Interviewer: The target is 5-hmdU DNA kinase, with this sequence: MAKQRVINIRGTSGSGKSTLIRRLVELYPEKEPVHVPDRKQPLFYKLRGDGLLPLSLLGHYETACGGCDTIPSMDRIYELVRERLAEGDSVLYEGLLISAEVNRAVALHTDGFDLTVVRLNTPLELCVDSVNQRRWAKNPDKPGVNPKNTEAKFKQTLATCKKLDAAGIPVVEADRDGAFHAIKQLLEA

The starting minibinder, our first template, is: QELSDEDRLFEQHRRAMRRLFSNLGEISEAKLREFLADFRAWFPFIPLTRESIKRNGELSADLERMDDDDLAVLRRLLYGLGATEEDFR

Predicted structure:
């Protein structure tokens, strides 16, 4: 029986989700973008490497905003998760909307899939700083983001991860380096 | 060509909201109620009601302070309200 993992990274804007994804992709020497009609960017990537589980990374990372936030709906995202699992891949996915979602993640768990949620515990202040630095690098004349928006998302992500933990789903809380090592270990064949 | 990629994304959201909010009578009550509930959940410090939409339907000042992830969330919510990919080209 081949191992399959479902790995969901959660965190507010500026927590480091995209950087973590980039590091994880570097573990895989083969990366195949998969396109569908009426979509310019890939819908997902197939990742392959010796000693690593075959992996589907959902969404695209070809622009500044990436991951599942580039897929039209939550229902479509979770349909894609199940489609890739049916094809034999493990699945890695992240998004801001995904970071606050509970019921569909619980459904994966109760249906018997091996779901692990990894919450990036980057301090809120650093999240806001990171978002503003990136924004001002592109356009220094813009006002800073509203930090109350970032705080609301941070609190919501934390609260939903507590609900997932209470439902029996493994939730790993880590900084960027700890999250990388935890996920790498899960992806080893 | 005079707008950066970031400024173009910002203007696309403003345009989509102006179109949809100018035509609220064509949007089902159920869809509008769902949109406002979801918007409040994601942007709790931005007051958006049926009444405020008529006065400030573009949310220009609030949009200016949203990050790229905020705008992606807003775009997703606008799709639920009736936006199409044409709005974001």

Designer: All structures and outcomes here come from computation, not from measurement.

Interviewer: Binder D70, in helix 5, forms a salt bridge with target K153. What happens to affinity when D70R is introduced?

Designer: Predicted affinity falls sharply, and the candidate has no reliable placement on the target. Reversing the charge probably turns an attraction to that lysine into repulsion.

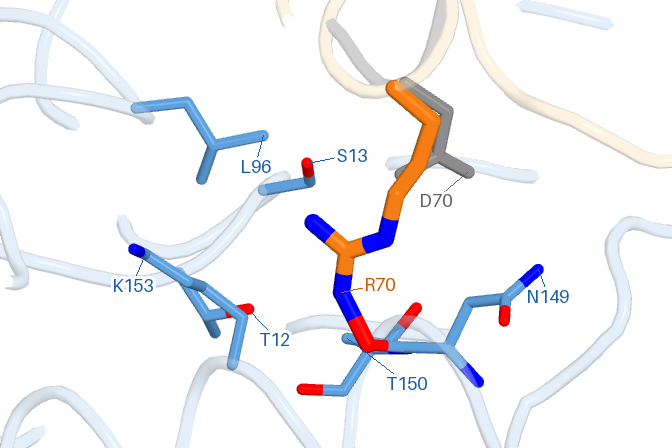
Binder change D70R near target K153 and N149, with the old side chain gray, the new one orange and target residues blue. Dashes in these pictures mark polar contacts in a single prediction; the discussion ignores those that don't recur across predictions.

Interviewer: Next door, binder D69 rests against target S13 and hydrogen-bonds to it, but also lies near the like charge of the target's own D69. Tell me whether D69V gains or loses affinity.

Designer: It loses a great deal of predicted affinity, and no dependable complex emerges. Valine removes the charge conflict, but its side chain cannot hydrogen-bond, so the polar contact may matter more.

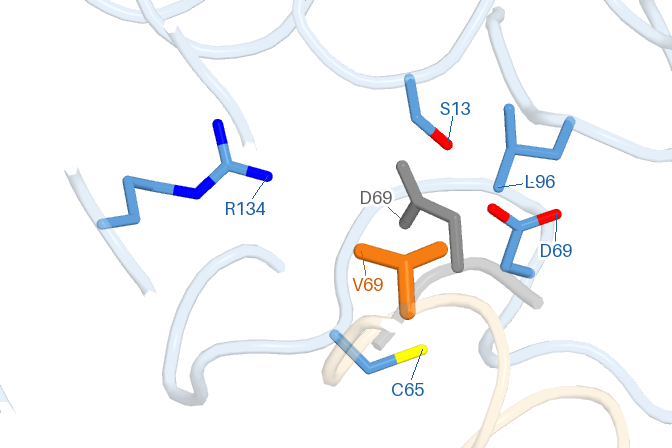
Binder change D69V near target S13, D69 and R134.

Interviewer: Binder R76, also in helix 5, hydrogen-bonds to the backbone of target C68, I71 and P72, and lies against P72 and L97. How would R76N change engagement?

Designer: It leaves modelled engagement about the same, so the template stays. Asparagine keeps the contact with target L97 and bonds to the backbone of target S73, which may offset the bonds lost.

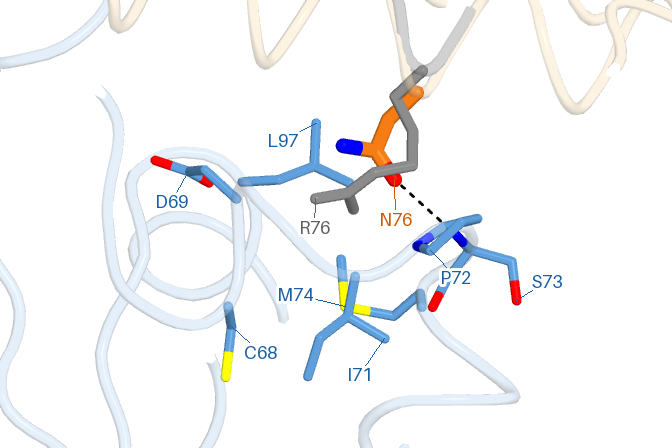
Binder change R76N near target P72, S73 and L97.

Interviewer: Take S22A, W42N and M66F together. Binder S22, in helix 1, has no stable contact. Binder W42, in helix 2, nestles against target L96, L97, A100 and K153, and the binder's loop residue M66 bonds through its backbone to target R135. Would this candidate bind weaker than the template, or stronger?

Designer: Weaker, the prediction says, and its position is uncertain. Losing tryptophan's broad nonpolar surface is a plausible cause, but the three changes cannot be separated.

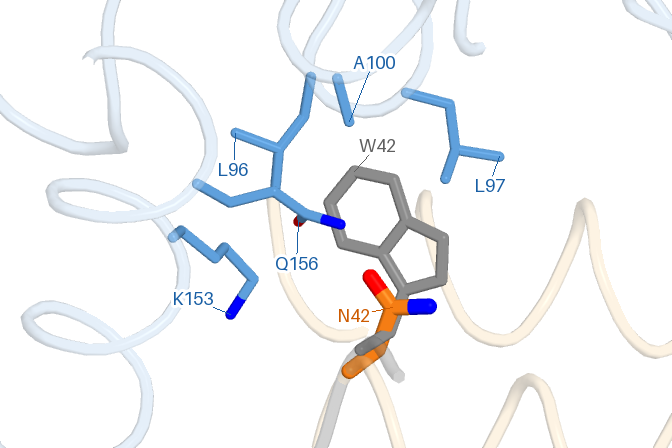
Binder change W42N near target L96, L97, A100 and K153.

Interviewer: Binder R65, in helix 4, touches target V145 and N146 and hydrogen-bonds to the backbone of G144 and N146. Is R65Y harmful or helpful?

Designer: Harmful to predicted binding, apparently. There is no trustworthy structure to inspect, though a rigid aromatic ring may fit poorly against this target loop.

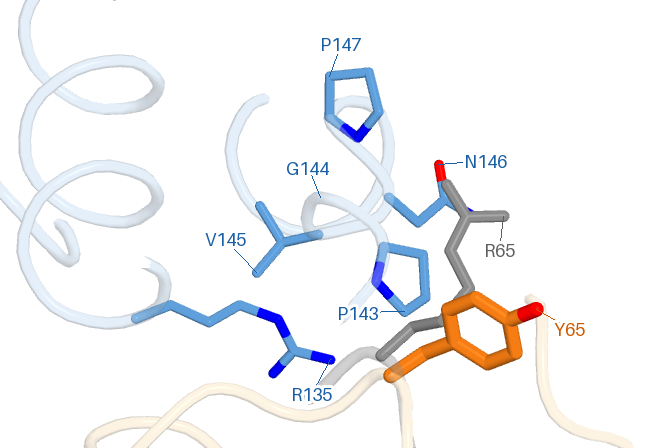
Binder change R65Y near target G144, V145 and N146.

Interviewer: Now I46Q with R76L. The binder's loop residue I46 only grazes target N149, while binder R76 has its backbone partners around target P72. Is this candidate worse at binding than the template?

Designer: Yes, it is computed to be worse, with no convincing bound arrangement. Leucine lacks the hydrogen bonding that arginine and asparagine offer, but I46Q could equally be responsible.

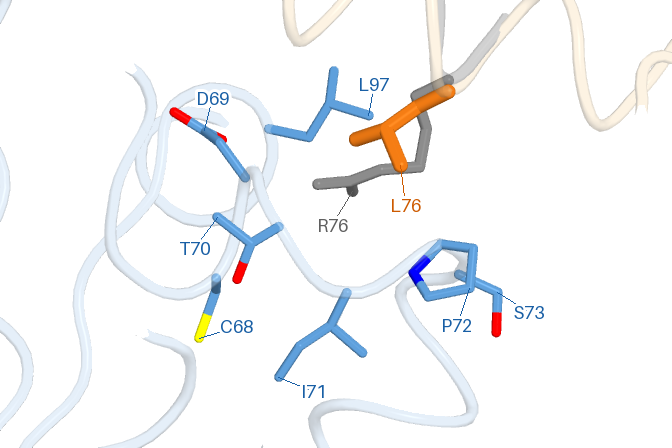
Binder change R76L near target C68, I71, P72 and L97.

Interviewer: Return to binder W42, lying against target L96, L97, A100 and K153. What happens to affinity with W42M alone?

Designer: Predicted affinity holds steady, and the template keeps tryptophan. Methionine still touches target L97 and K153, although binder R65 stops packing against target N146 and binder D67 loses its salt bridge to target K153. A flexible nonpolar chain seems to cover enough of the patch.

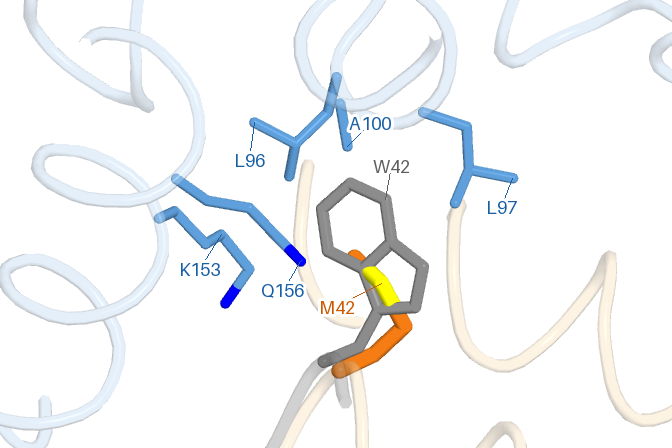
Binder change W42M near target L97, A100 and K153.

Interviewer: Consider D5E, F45G and R76H. Binder D5, in helix 1, has no regular partner, the binder's loop residue F45 leans on target K148, and binder R76 bonds to the backbone of target C68, I71 and P72. Does this candidate gain or lose affinity?

Designer: It gains predicted affinity and becomes the template. Binder E5 brushes target T63 and A64, binder G45 makes a backbone hydrogen bond to target N146, and binder H76 rests on target L97. Binder F43 now meets target N149, while binder D67 loses its bonds to target S13 and K153. Glycine may let the loop settle closer, but no single change can take the credit.

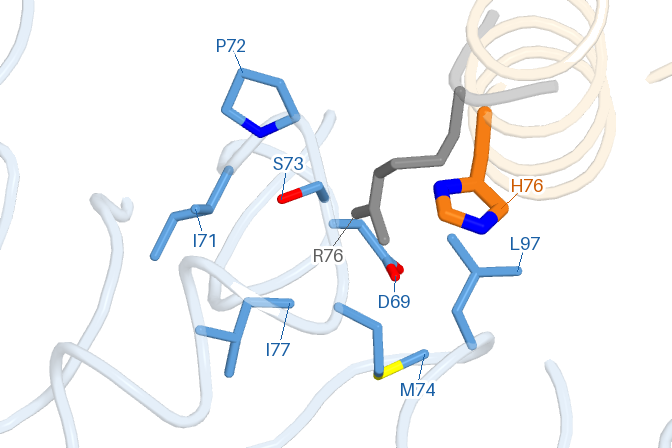
Binder change R76H near target P72 and L97.

Interviewer: Binder E34, in helix 2, makes no lasting contact. The binder's loop residue D67 touches target V131 and V145, and its V73, in helix 5, touches target L96 and L97. How would E34R, D67N and V73G change engagement?

Designer: They weaken modelled engagement. Binder R34 still finds no partner, and binder N67 keeps the packing and adds a hydrogen bond to target S13. But binder G73 scarcely reaches target L97, and binder W42 loses target A100. I suspect the lost nonpolar contact, along with glycine's tendency to loosen a helix, though V73G is not isolated.

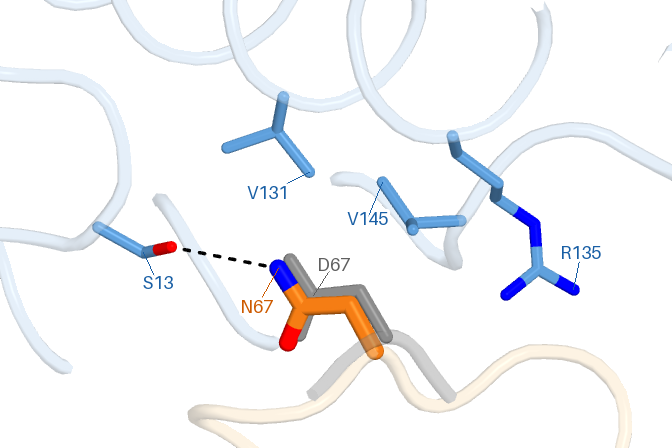
Binder change D67N near target S13, V131 and V145.

Interviewer: Binder E64, in helix 4, hydrogen-bonds through its backbone to target R135. Would E64W bind weaker than the template, or stronger?

Designer: Stronger, by prediction, and it is carried forward. Tryptophan keeps the backbone bond and lies against target K142 and P143, while binder D69 gains contact with target L96. Proline's ring and lysine's carbon chain probably give the flat indole a useful nonpolar surface.

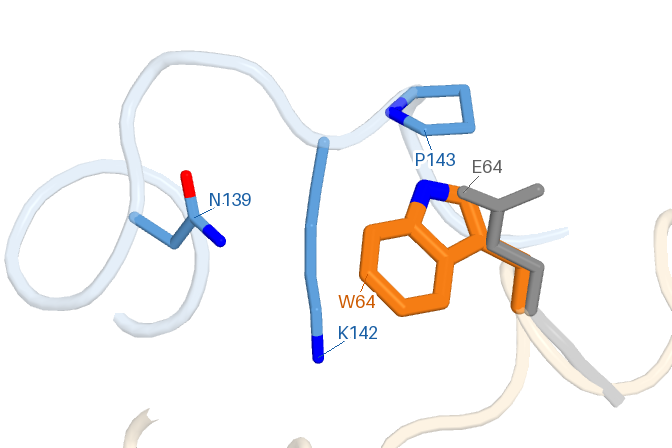
Binder change E64W near target N139, K142 and P143.

Interviewer: Binder Q1, at the start of the chain, has no consistent contact, and binder M66 has its backbone bond to target R135. Is Q1M with M66Y harmful or helpful?

Designer: Very harmful to predicted binding, and the binder cannot be placed with confidence. Both candidates with an aromatic ring at position 66 fare badly, which hints at a poor fit, but both carry other changes.

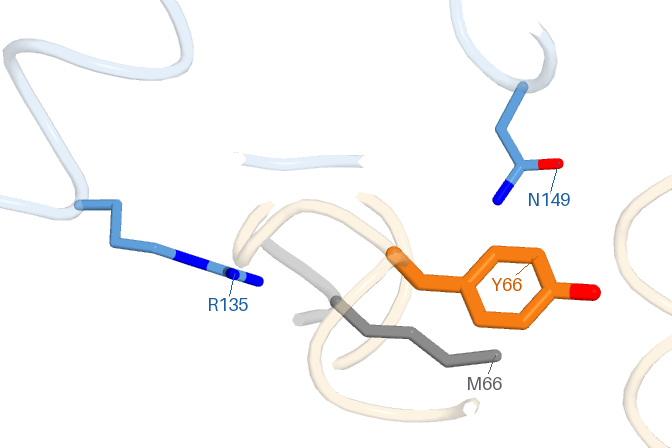
Binder change M66Y near target R135 and N149.

Interviewer: In this template, binder R65 touches target P143 and N146 and bonds to the backbone of G144 and V145. Is R65Q worse at binding?

Designer: Yes, it is expected to be worse. Glutamine touches target P143 and makes a backbone bond with target N146, but no longer packs against N146. Binder G45 also loses its backbone bonds to target N146 and N149. Thinner packing along this target loop may contribute.

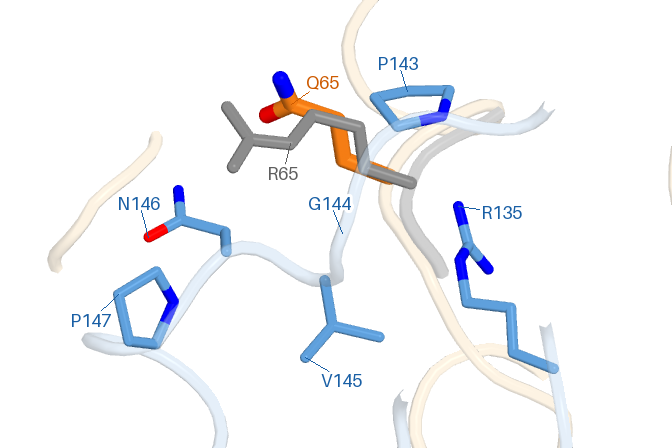
Binder change R65Q near target P143, G144, V145 and N146.

Interviewer: The binder's loop residue P44 sits against target A152. What happens to affinity with P44Q?

Designer: Computed affinity falls steeply, leaving no reliable picture of the complex. Proline probably both stiffens the loop and offers a compact surface to that alanine, jobs for which a flexible polar glutamine is poorly suited.

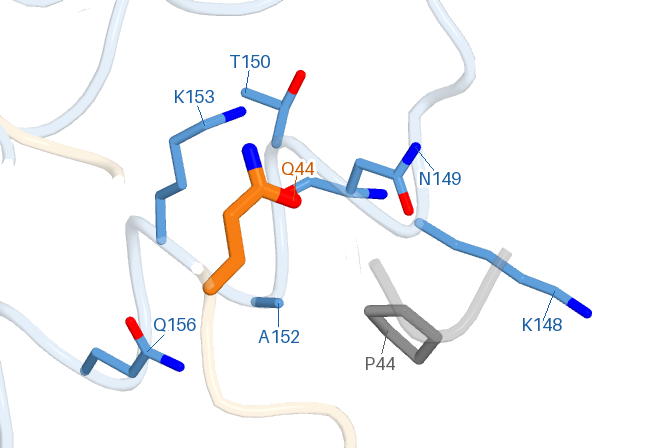
Binder change P44Q, overlaid on the template's pose, near target N149, A152 and K153.

Interviewer: Binder E85, in a loop near the chain's end, just skims target P72. Tell me whether E85M gains or loses affinity.

Designer: Neither; predicted affinity is essentially unchanged, and the template stays. Methionine skims the same proline, so this position is probably too peripheral for the swap to matter.

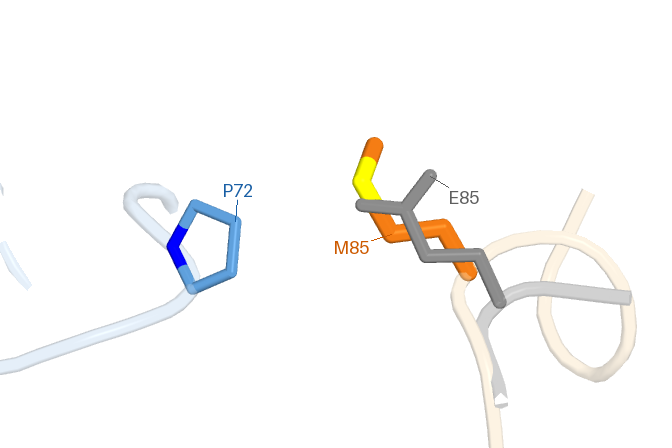
Binder change E85M near target P72.

Interviewer: Binder R65 lies along the target loop from P143 to N146, and binder D68, in helix 5, forms a salt bridge with target K138. How would R65L with D68S change engagement?

Designer: The pair strengthens modelled engagement, and this becomes the template. Leucine packs against target P143 and N146 and shares a backbone bond with N146, while serine has no steady partner. Binder S4 and E6 gain hydrogen bonds to target N139, and E6 gains a salt bridge to target R135. Binder D69 no longer sits close to target D69.

Leucine's packing or the eased repulsion could explain the gain, but neither change is tested alone. Binder G45 loses the same backbone bonds as with R65Q, so those look dispensable.

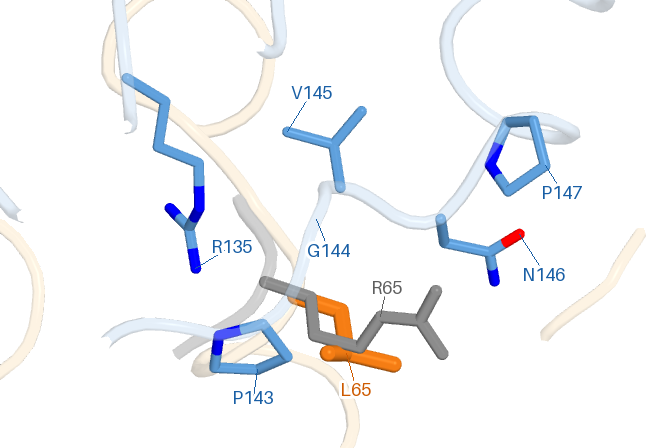
Binder change R65L near target P143 and N146.

Interviewer: Now S22A and W42N, with M66 left alone. Binder S22 still lacks a stable contact, and binder W42 touches target L97, A100, K153 and Q156. Weaker than the template, or stronger?

Designer: Much weaker, according to the prediction. Binder A22 makes no steady contact either. Binder N42 hydrogen-bonds to target K153, but its packing is gone. Binder D69 also loses target L96, and binder D70 loses its salt bridge to target K153. W42N is the likelier cause, since a small polar group cannot cover this patch, though S22A is not ruled out.

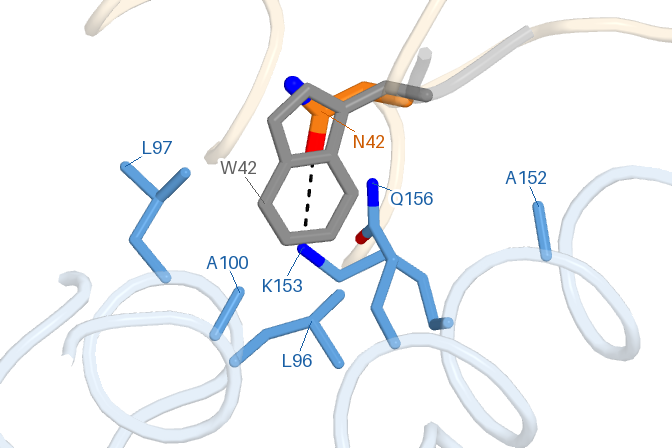
Binder change W42N near target L97, A100, K153 and Q156.

Interviewer: With binder W42 on that same patch, is W42F harmful or helpful?

Designer: Neither, apparently; predicted binding is comparable, and tryptophan stays. Phenylalanine keeps contact with target L97, A100 and Q156. Taken with methionine, that suggests the site needs nonpolar bulk more than tryptophan specifically.

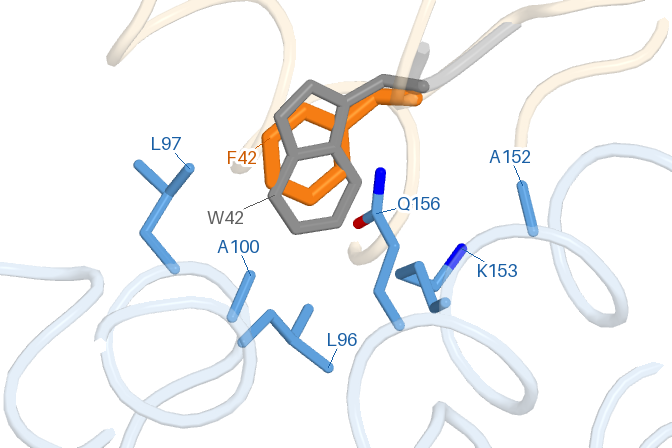
Binder change W42F near target L97, A100 and Q156.

Interviewer: The binder's loop residue G45 now makes only glancing contact with target K148. Is G45Q worse at binding than the template?

Designer: Yes, it is predicted to be worse. Glutamine touches target N146 and K148 and hydrogen-bonds to target N149, so the contacts do not explain the result. The loop may prefer a backbone shape that glycine adopts more easily.

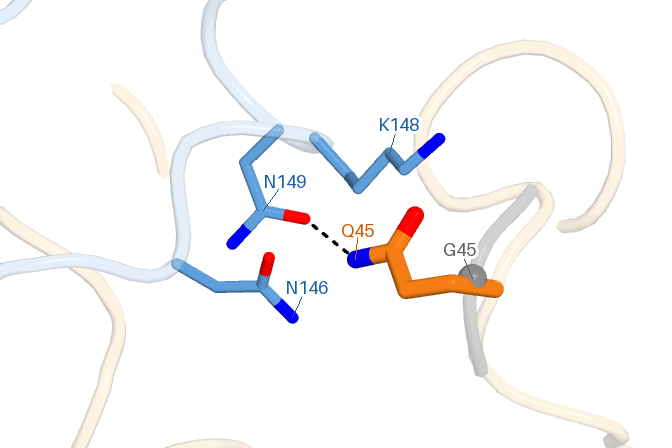
Binder change G45Q near target N146, K148 and N149.

Interviewer: Which candidate ranks best overall?

Designer: The one carrying D5E, F45G, E64W, R65L, D68S and R76H. It is predicted to bind far better than the start, with a confidently modelled interface. Its sequence is: QELSEEDRLFEQHRRAMRRLFSNLGEISEAKLREFLADFRAWFPGIPLTRESIKRNGELSADLWLMDSDDLAVLRHLLYGLGATEEDFR

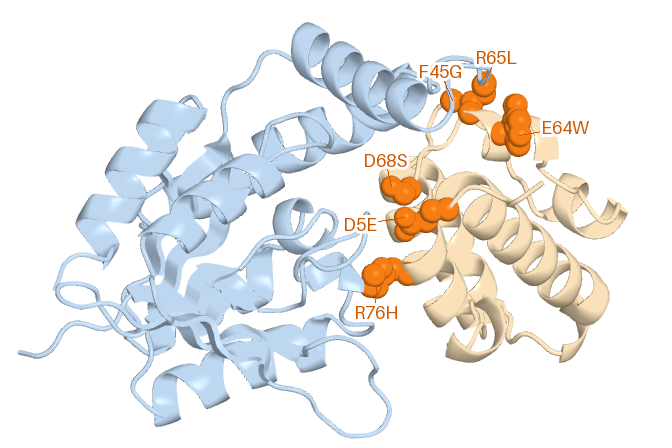
The whole final complex, with the target pale blue, the binder pale orange and side chains that differ from the start as orange spheres.

Interviewer: What does this target want from a binder?

Designer: The predictions favor nonpolar packing alongside well-placed acids. Binder position 42 wants a large nonpolar side chain against target L97 and its neighbors, with tryptophan, phenylalanine or methionine all serving. Binder P44 suits target A152, and binder V73 covers target L96. Among the acids, binder D69 meets target S13 and R134 in the final model, and binder D70 pairs with target K153.

Along the target loop from K142 to N146, the predictions favor tryptophan at binder position 64, and leucine at 65 when accompanied by serine at 68. They prefer glycine to glutamine at binder position 45, allow polar alternatives at 76, and show little preference between glutamate and methionine at 85.

In the binder, they argue against arginine at 70, valine at 69, glutamine at 44, and tyrosine or glutamine at 65. With less certainty, because those changes come in groups, they also disfavor a small polar residue at 42, an aromatic ring at 66 and glycine at 73.